The target was a helix-turn-helix transcriptional regulator from Micrococcales, or possibly one domain of it.

Target sequence: MTTSKKLSDIELAIASVVRGELAKRRLSANAFASKLGLSQPALSAKLRGGTKFSIGELEAFASELGLSLSWVIMSAEKQLQRDPSAVYGLAADQRTDATDRRQEGEQENP

Starting nanobody, numbered sequentially along the chain: QVQLQESGGGLVQAGGSLRLSCAASGSVTSAYAMGWYRQAPGKQREFVAISYRSIILYAGSVKGRFTISRDNAKNTVYLQMNSLEPEDTAVYYCNVSTLTDDYWGQGTQVTVSA

Here is the predicted structure of the unmutated complex.
């Protein structure tokens, strides 16, 4: 018995929040998977919005980062109110540095 | 700063119902979530339910049996617990969260006998 269910807007926004917090803190998704009790492929699928995070996984995520599940939910809802389309595109990895983008130039500081 | 007072816990037989309440008082001026967590002896605290604006989420183990509701005028959150099972036995904690702060109640004991 197998179902493939499209994730809701809030579930996608939650994935975006998780990805963003890992990136902001410069944490590798691969290294972080074990902290959530997940394999690396399972975490990767969740971060891409392919499968949803369970509540237990979100609690573990929040606990590891000193956040609360409520904070994760509030951040996800705030993102939806500002730009609902952003969660469907799920941002590319932005772990390079504070300025993220180079126009023509040199690398940015880490 | 924020004080939380839970009530409504107690002893109930399996299949029964309880309704928990949690009133928040003090200085909460930003948008905030209210929710319920629980902790059984020897276990880590676990999420039960959260209400934030139009978003309501439940732990998988309670979905369909528990209902969270909220009265914003009274800064009060409720948890209606139906079809209670012995594994629901725990101390239930009220939580209020903003993007910067978490506040917790003292807890109320719920005991479900077989």
């Amino acid at each position: 018995m197998t179902t493939s269910k499209k994730l809701s807007d809030i579930e996608l926004a939650i994935a975006s929040v998780v990805r963003g917090e890992l990136a902001k803190r410069r944490l590798s998704a691969n290294a972080f998977a074990s902290k959530l009790g997940l394999s690396q492929p399972a975490l990767s699928a969740k971060l891409r919005g392919g499968t949803k995070f369970s509540i237990g996984e979100l609690e573990a995520f929040a606990s590891e980062l000193g956040l609360s599940l409520s904070w994760v939910i509030m951040s996800a809802e705030k993102q939806l109110q500002r730009d609902p389309s952003a969660v469907y595109g799920l941002a590319a990895d932005q772990r390079t540095d504070a300025t993220d983008r180079r126009q023509e130039g040199e690398q940015e500081n880490p | 700063q924020v004080q939380l007072q839970e009530s409504g816990g107690g002893l109930v037989q399996a299949g029964g119902s309880l309704r928990l309440s949690c009133a928040a008082s003090g200085s909460v001026t930003s948008a905030y979530a209210m929710g319920w967590y629980r902790q059984a002896p020897g276990k880590q605290r676990e999420f039960v339910a959260i209400s934030y604006r139009s978003i309501i989420l439940y732990a998988g183990s309670v979905k369909g049996r528990f209902t969270i509701s909220r009265d914003n005028a009274k800064n009060t959150v409720y948890l209606q617990m139906n079809s209670l099972e012995p594994e629901d036995t725990a101390v239930y904690y009220c939580n209020v969260s903003t993007l910067t702060d978490d506040y917790w109640g003292q807890g109320t004991q719920v005991t479900v006998s077989a």

All structures and effects on binding were computed rather than measured.

## Round 1: Y52F

Under Y52F, the predicted interface became neither stronger nor weaker. Tyr52, in the binder's CDR2 loop, lay against Met74 and Glu77 on a target helix, and phenylalanine kept both contacts, suggesting that the hydroxyl contributed little. The binder shifted, and its Ile55 lost contact with target Glu77. The starting design remained the current lead.

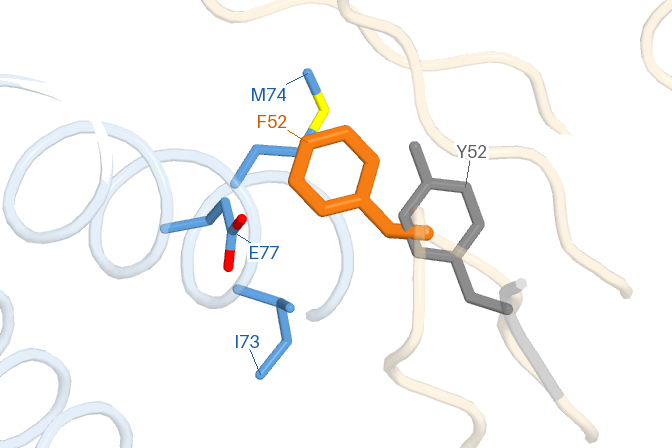
Y52F beside target Ile73, Met74 and Glu77, with the old side chain in gray, the new one in orange and target residues in blue. Dashes in these pictures mark polar contacts in a single prediction; the text goes by what most predictions agree on, which may be fewer bonds.

## Round 2: L57Y

L57Y tied with the current lead in predicted binding. Leu57 in CDR2 rested on target Ile73, whereas the larger tyrosine also reached target Ile14 and Ile55. Covering more of this hydrophobic patch brought no evident gain, and leucine stayed.

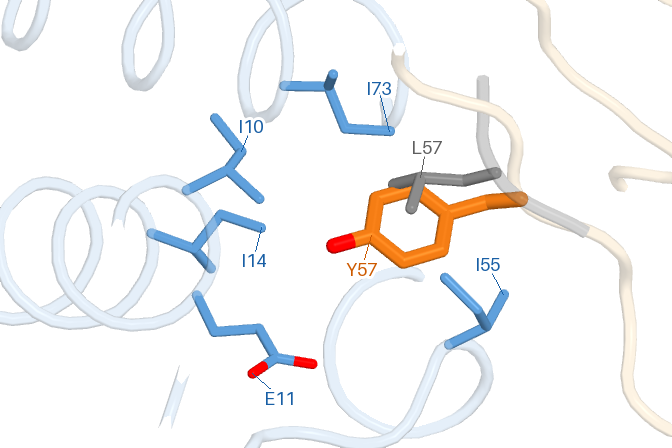
L57Y among target Ile10, Ile14, Ile55 and Ile73.

## Round 3: S97W

With S97W, the target was predicted to be held more weakly. Ser97 in CDR3 formed a hydrogen bond with target Ser70. The variant could not be placed reliably, but a bulky indole would plausibly both remove that bond and crowd the site. Serine was retained.

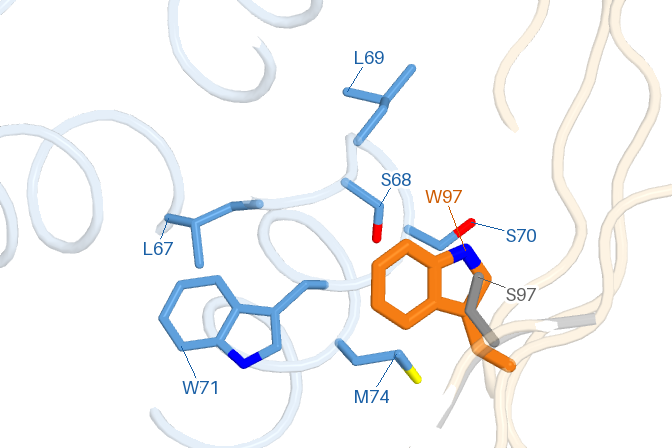
S97W, laid onto the earlier design's pose, near target Ser68, Ser70, Trp71 and Met74.

## Round 4: L99V

For L99V, the model expected binding to fall, and the replacement was dropped. Leu99 in CDR3 sat against target Trp71 and Met74. No dependable pose emerged for the variant, although valine, one carbon shorter, may have struggled to reach these nonpolar side chains.

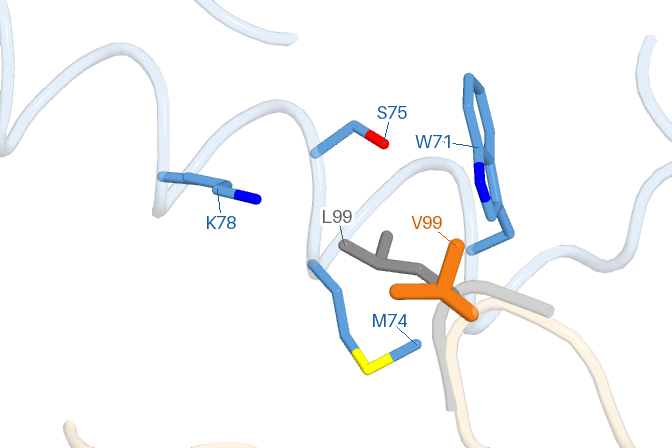
L99V with target Trp71, Met74, Ser75 and Lys78.

## Round 5: S97V

Under S97V, the modelled interface became weaker, so the lead kept Ser97. The variant's placement was again uncertain. Valine is much smaller than tryptophan but likewise lacks a hydroxyl, which pointed to loss of the hydrogen bond to target Ser70 as a possible common cause.

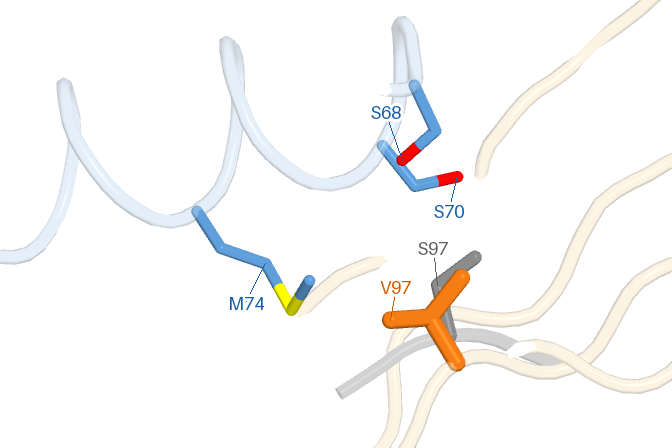
S97V, laid onto the earlier design's pose, near target Ser68, Ser70 and Met74.

## Round 6: D102Q

Compared with the current lead, D102Q had the advantage in predicted binding. Asp102 in CDR3 had made no consistent contact, whereas the longer, neutral glutamine formed a hydrogen bond with Ser68 in a target loop. The binder also moved, its Leu99 exchanging target Trp71 for Lys78, so the new bond may have been only part of the reason. D102Q was carried forward.

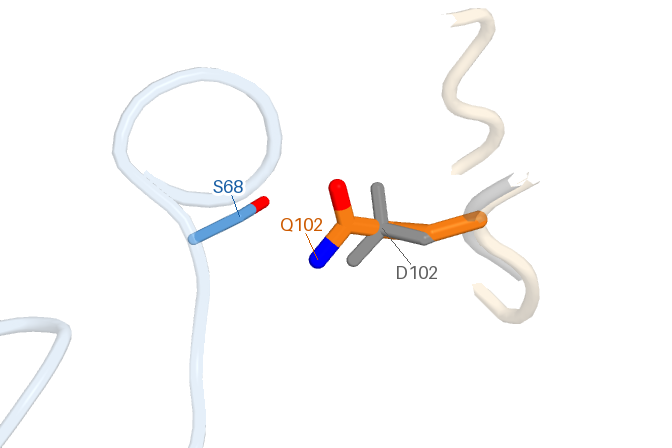
D102Q beside target Ser68, with the old binder laid onto the new pose.

## Round 7: R53K

With R53K adopted, the target was expected to be held more tightly, and the replacement joined D102Q in the lead. Arg53 in CDR2 lay against target Glu77 and formed a salt bridge with it. Lysine kept the positive charge and both interactions, so the contacts did not explain the gain.

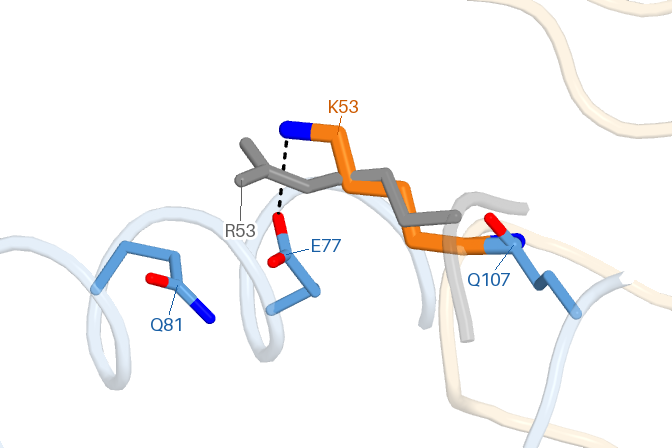
R53K with target Glu77, Gln81 and Gln107.

## Round 8: Y32N

For Y32N, computed binding fell. Tyr32 in CDR1 had no stable contact with the target, and asparagine only grazed target Met74 in an altered pose. The contacts offered no clear cause, though the ring may have supported the binder's own loop. Tyrosine stayed.

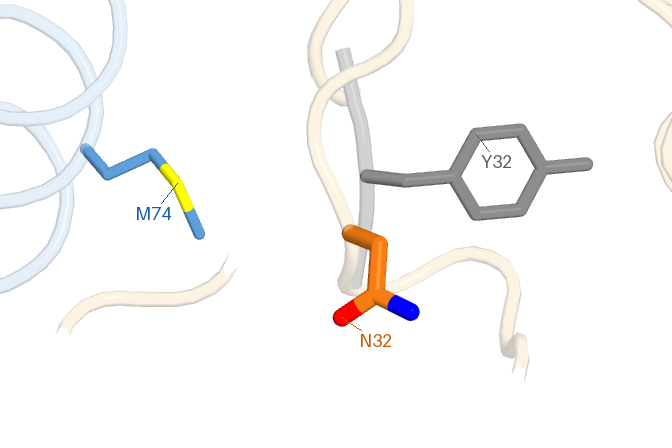
Y32N near target Met74.

## Round 9: Y52I

Under Y52I, the predicted interface became much weaker, and the lead was unchanged. The variant had no reliable pose. Branched isoleucine presumably could not reproduce the flat face that Tyr52 presented to target Met74 and Glu77.

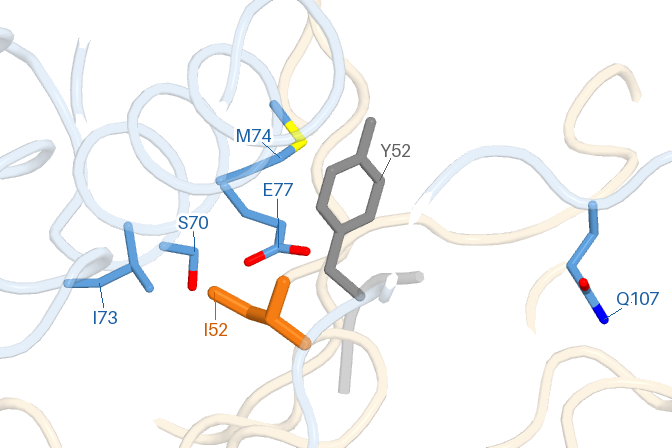
Y52I among target Ser70, Ile73, Met74 and Glu77.

## Round 10: Y52M

Between Y52M and the current lead, predicted binding favored the lead by a wide margin. Methionine is longer and more flexible than isoleucine, yet this variant could not be placed with confidence either. Hydrophobicity alone seemed insufficient against target Met74 and Glu77.

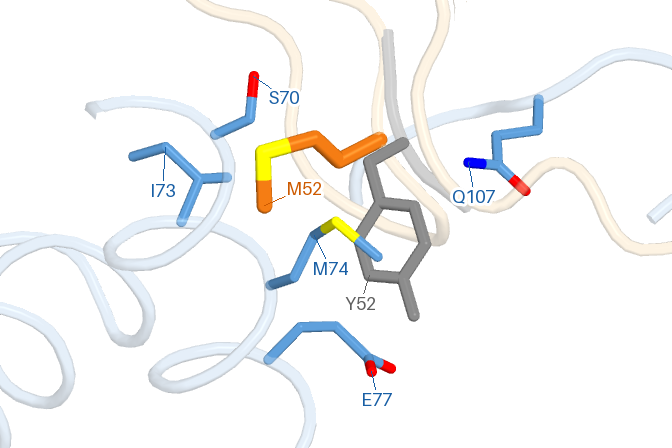
Y52M, laid onto the earlier design's pose, near target Ile73, Met74 and Glu77.

## Round 11: Y52F

With Y52F, now tried alongside Lys53 and Gln102, the target was predicted to be held about equally tightly. Despite a shift in pose, phenylalanine again preserved the contacts with target Met74 and Glu77, supporting the inference that the aromatic ring mattered most. The lead kept tyrosine.

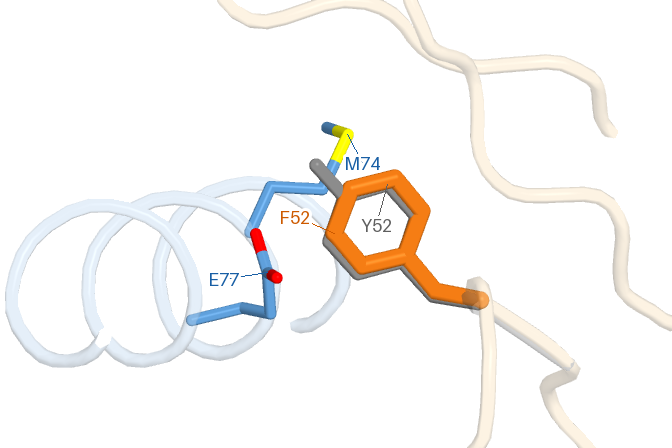
Y52F beside target Met74 and Glu77, with the old binder laid onto the new pose.

## Round 12: Y52R

For Y52R, the model expected binding to fall sharply. Arginine might in principle have paired with target Glu77, but no trustworthy pose was found. Binder Lys53 already served that role, and a second positive charge apparently could not make up for the ring. Tyr52 remained.

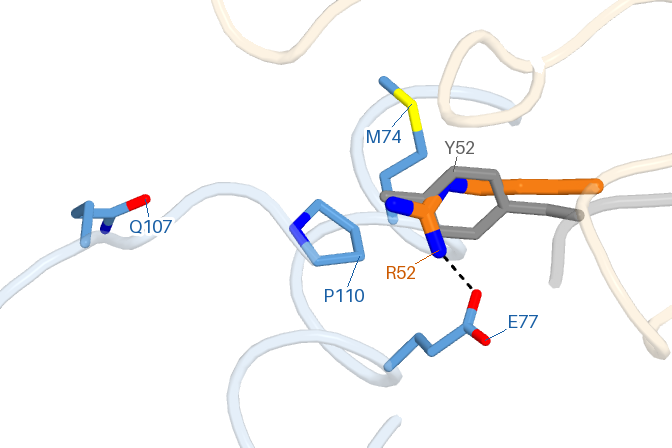
Y52R with target Met74, Glu77, Gln107 and Pro110.

## Round 13: N95Q

Under N95Q, the computed interface became weaker, and the replacement was not kept. Asn95 in CDR3 only brushed target Ser70, as did glutamine. The extra methylene came with a shift in pose, but the contacts left the loss unexplained.

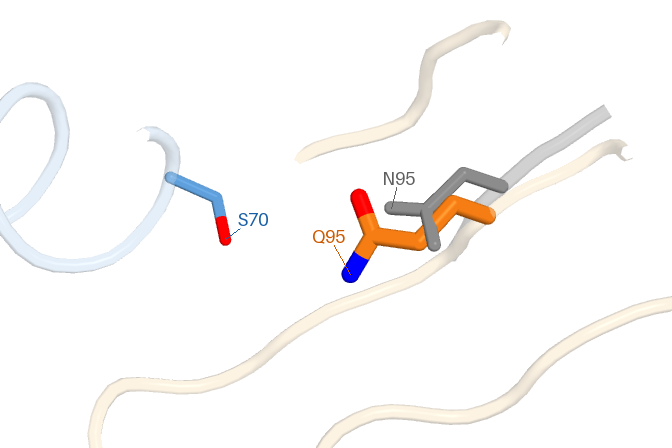
N95Q near target Ser70.

## Round 14: I56K

I56K and the current lead were about level in predicted binding. Neither residue at this CDR2 position engaged the target consistently, which probably explained why a charge was tolerated even though the pose moved. Isoleucine was retained.

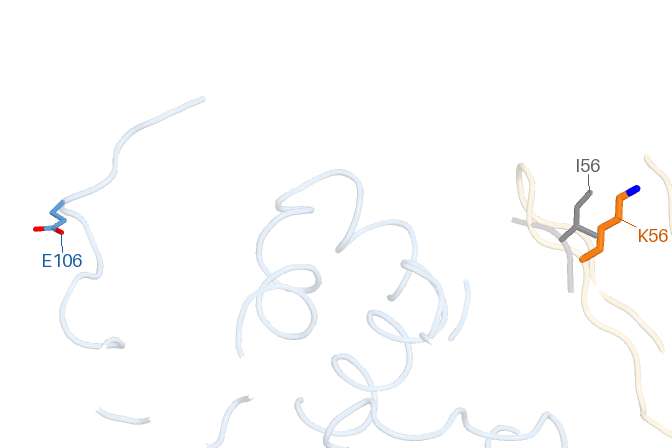
I56K with target Glu106.

## Round 15: I50E

With I50E, the target was predicted to be held far more weakly. Ile50 in CDR2 pressed against target Ser70, and glutamate kept that contact and added a hydrogen bond to it in a shifted pose. One bond probably could not repay the cost of stripping water from a carboxylate at the interface. The lead kept Ile50.

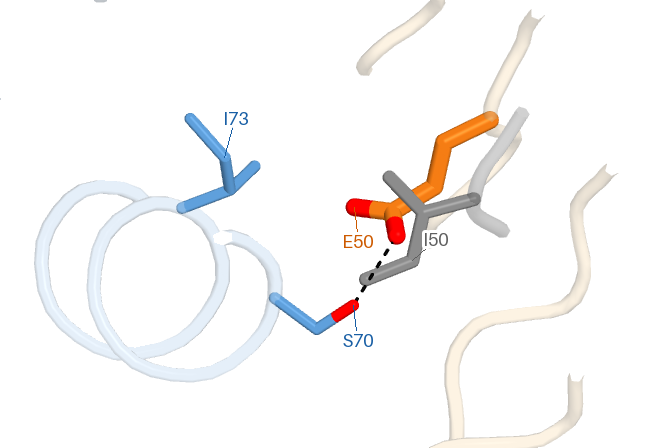
I50E beside target Ser70 and Ile73.

## Round 16: L99F

For L99F, the model expected binding to rise. At this stage, Leu99 in CDR3 touched target Trp71 and Met74. Phenylalanine kept both and reached target Ser75 as the pose adjusted. Together with the result for valine, this suggested that the helical surface suited a larger hydrophobic side chain. L99F entered the lead.

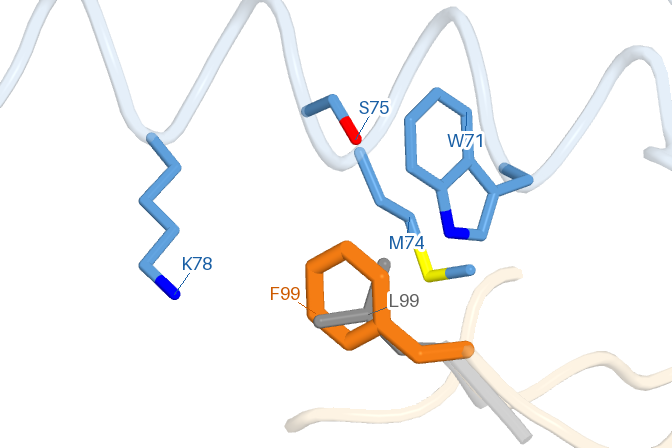
L99F with target Trp71, Met74, Ser75 and Lys78.

## Round 17: L57Y

Under L57Y, repeated on the updated lead, the predicted interface became much weaker. Tyrosine kept leucine's contact with target Ile73 and added target Ile55, but the pose changed. In the binder's framework, Tyr37 gained hydrogen bonds to the side chain and backbone of target Ser70, and Phe47 came against target Glu59.

Meanwhile, binder Lys53 and Ile55 lost their packing against target Glu77, and binder Ser97 lost its bond to target Ser70. These losses likely outweighed the gains, making a once neutral replacement costly in its new setting. Leu57 stayed.

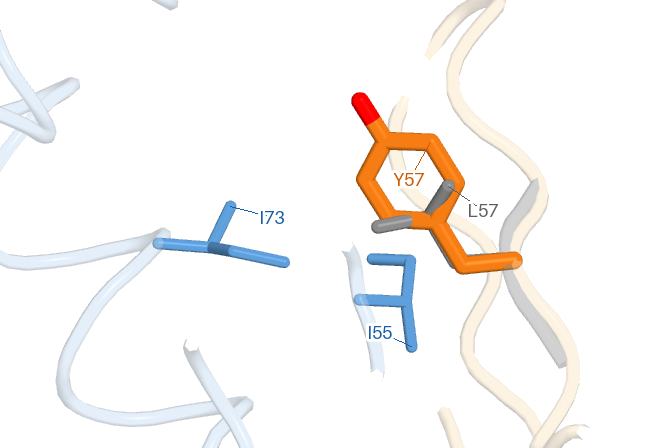
L57Y beside target Ile55 and Ile73, with the old binder laid onto the new pose.

## Round 18: T98S

T98S tied with the current lead in computed binding. Threonine and serine at this CDR3 position both made only glancing contact with target Met74, so the methyl group appeared to matter little. Threonine was kept.

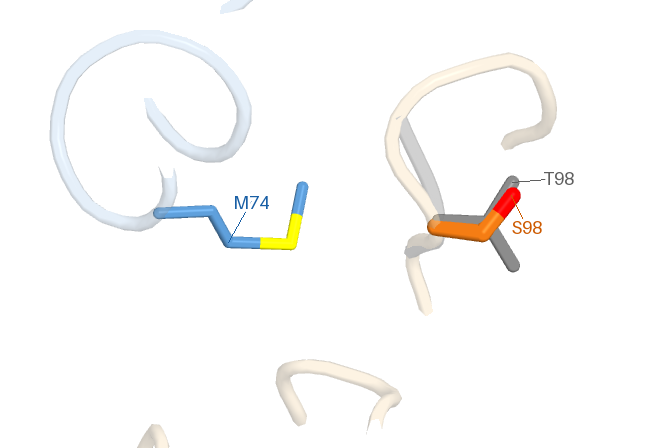
T98S near target Met74, with the old binder laid onto the new pose.

## What the predictions favored

The best design combined D102Q, R53K and L99F. Its predicted binding was far better than that of the starting nanobody, although its interface was modelled with only moderate confidence.

Final sequence: QVQLQESGGGLVQAGGSLRLSCAASGSVTSAYAMGWYRQAPGKQREFVAISYKSIILYAGSVKGRFTISRDNAKNTVYLQMNSLEPEDTAVYYCNVSTFTDQYWGQGTQVTVSA

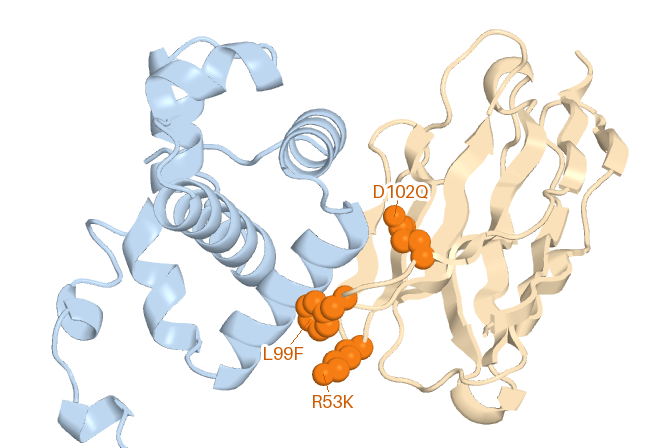
The final complex, with the target in pale blue, the binder in pale orange and the side chains that differ from the start as orange spheres.

The predictions favored a binder that covered the target helix from Ser70 to Glu77. This called for an aromatic ring at binder position 52 against target Met74 and Glu77, lysine at 53 to pair with that glutamate, and a large hydrophobic residue at 99, with phenylalanine the best tried, against target Trp71, Met74 and Ser75. Target Ser70 was best met by a small hydroxyl side chain at 97 and nonpolar isoleucine at 50. Glutamine was preferred to aspartate at 102, where the final model showed it resting against target Ser68 without the earlier hydrogen bond.

Hydrophobic contacts completed the interface: binder Ala33 met target Met74, binder Phe47 met target Ile55 and Leu69, and binder Ile55 and Leu57 shared target Ile73. Of these, only position 57 was varied.

The predictions disfavored removing the binder's ring at 52 or 32, shortening 99, lengthening 95, placing hydrophobic residues at 97 or a negative charge at 50, and adding tyrosine at 57 to the final design. Extra contacts alone did not ensure better predicted binding, particularly when they displaced those already made with target Ser70 and Glu77.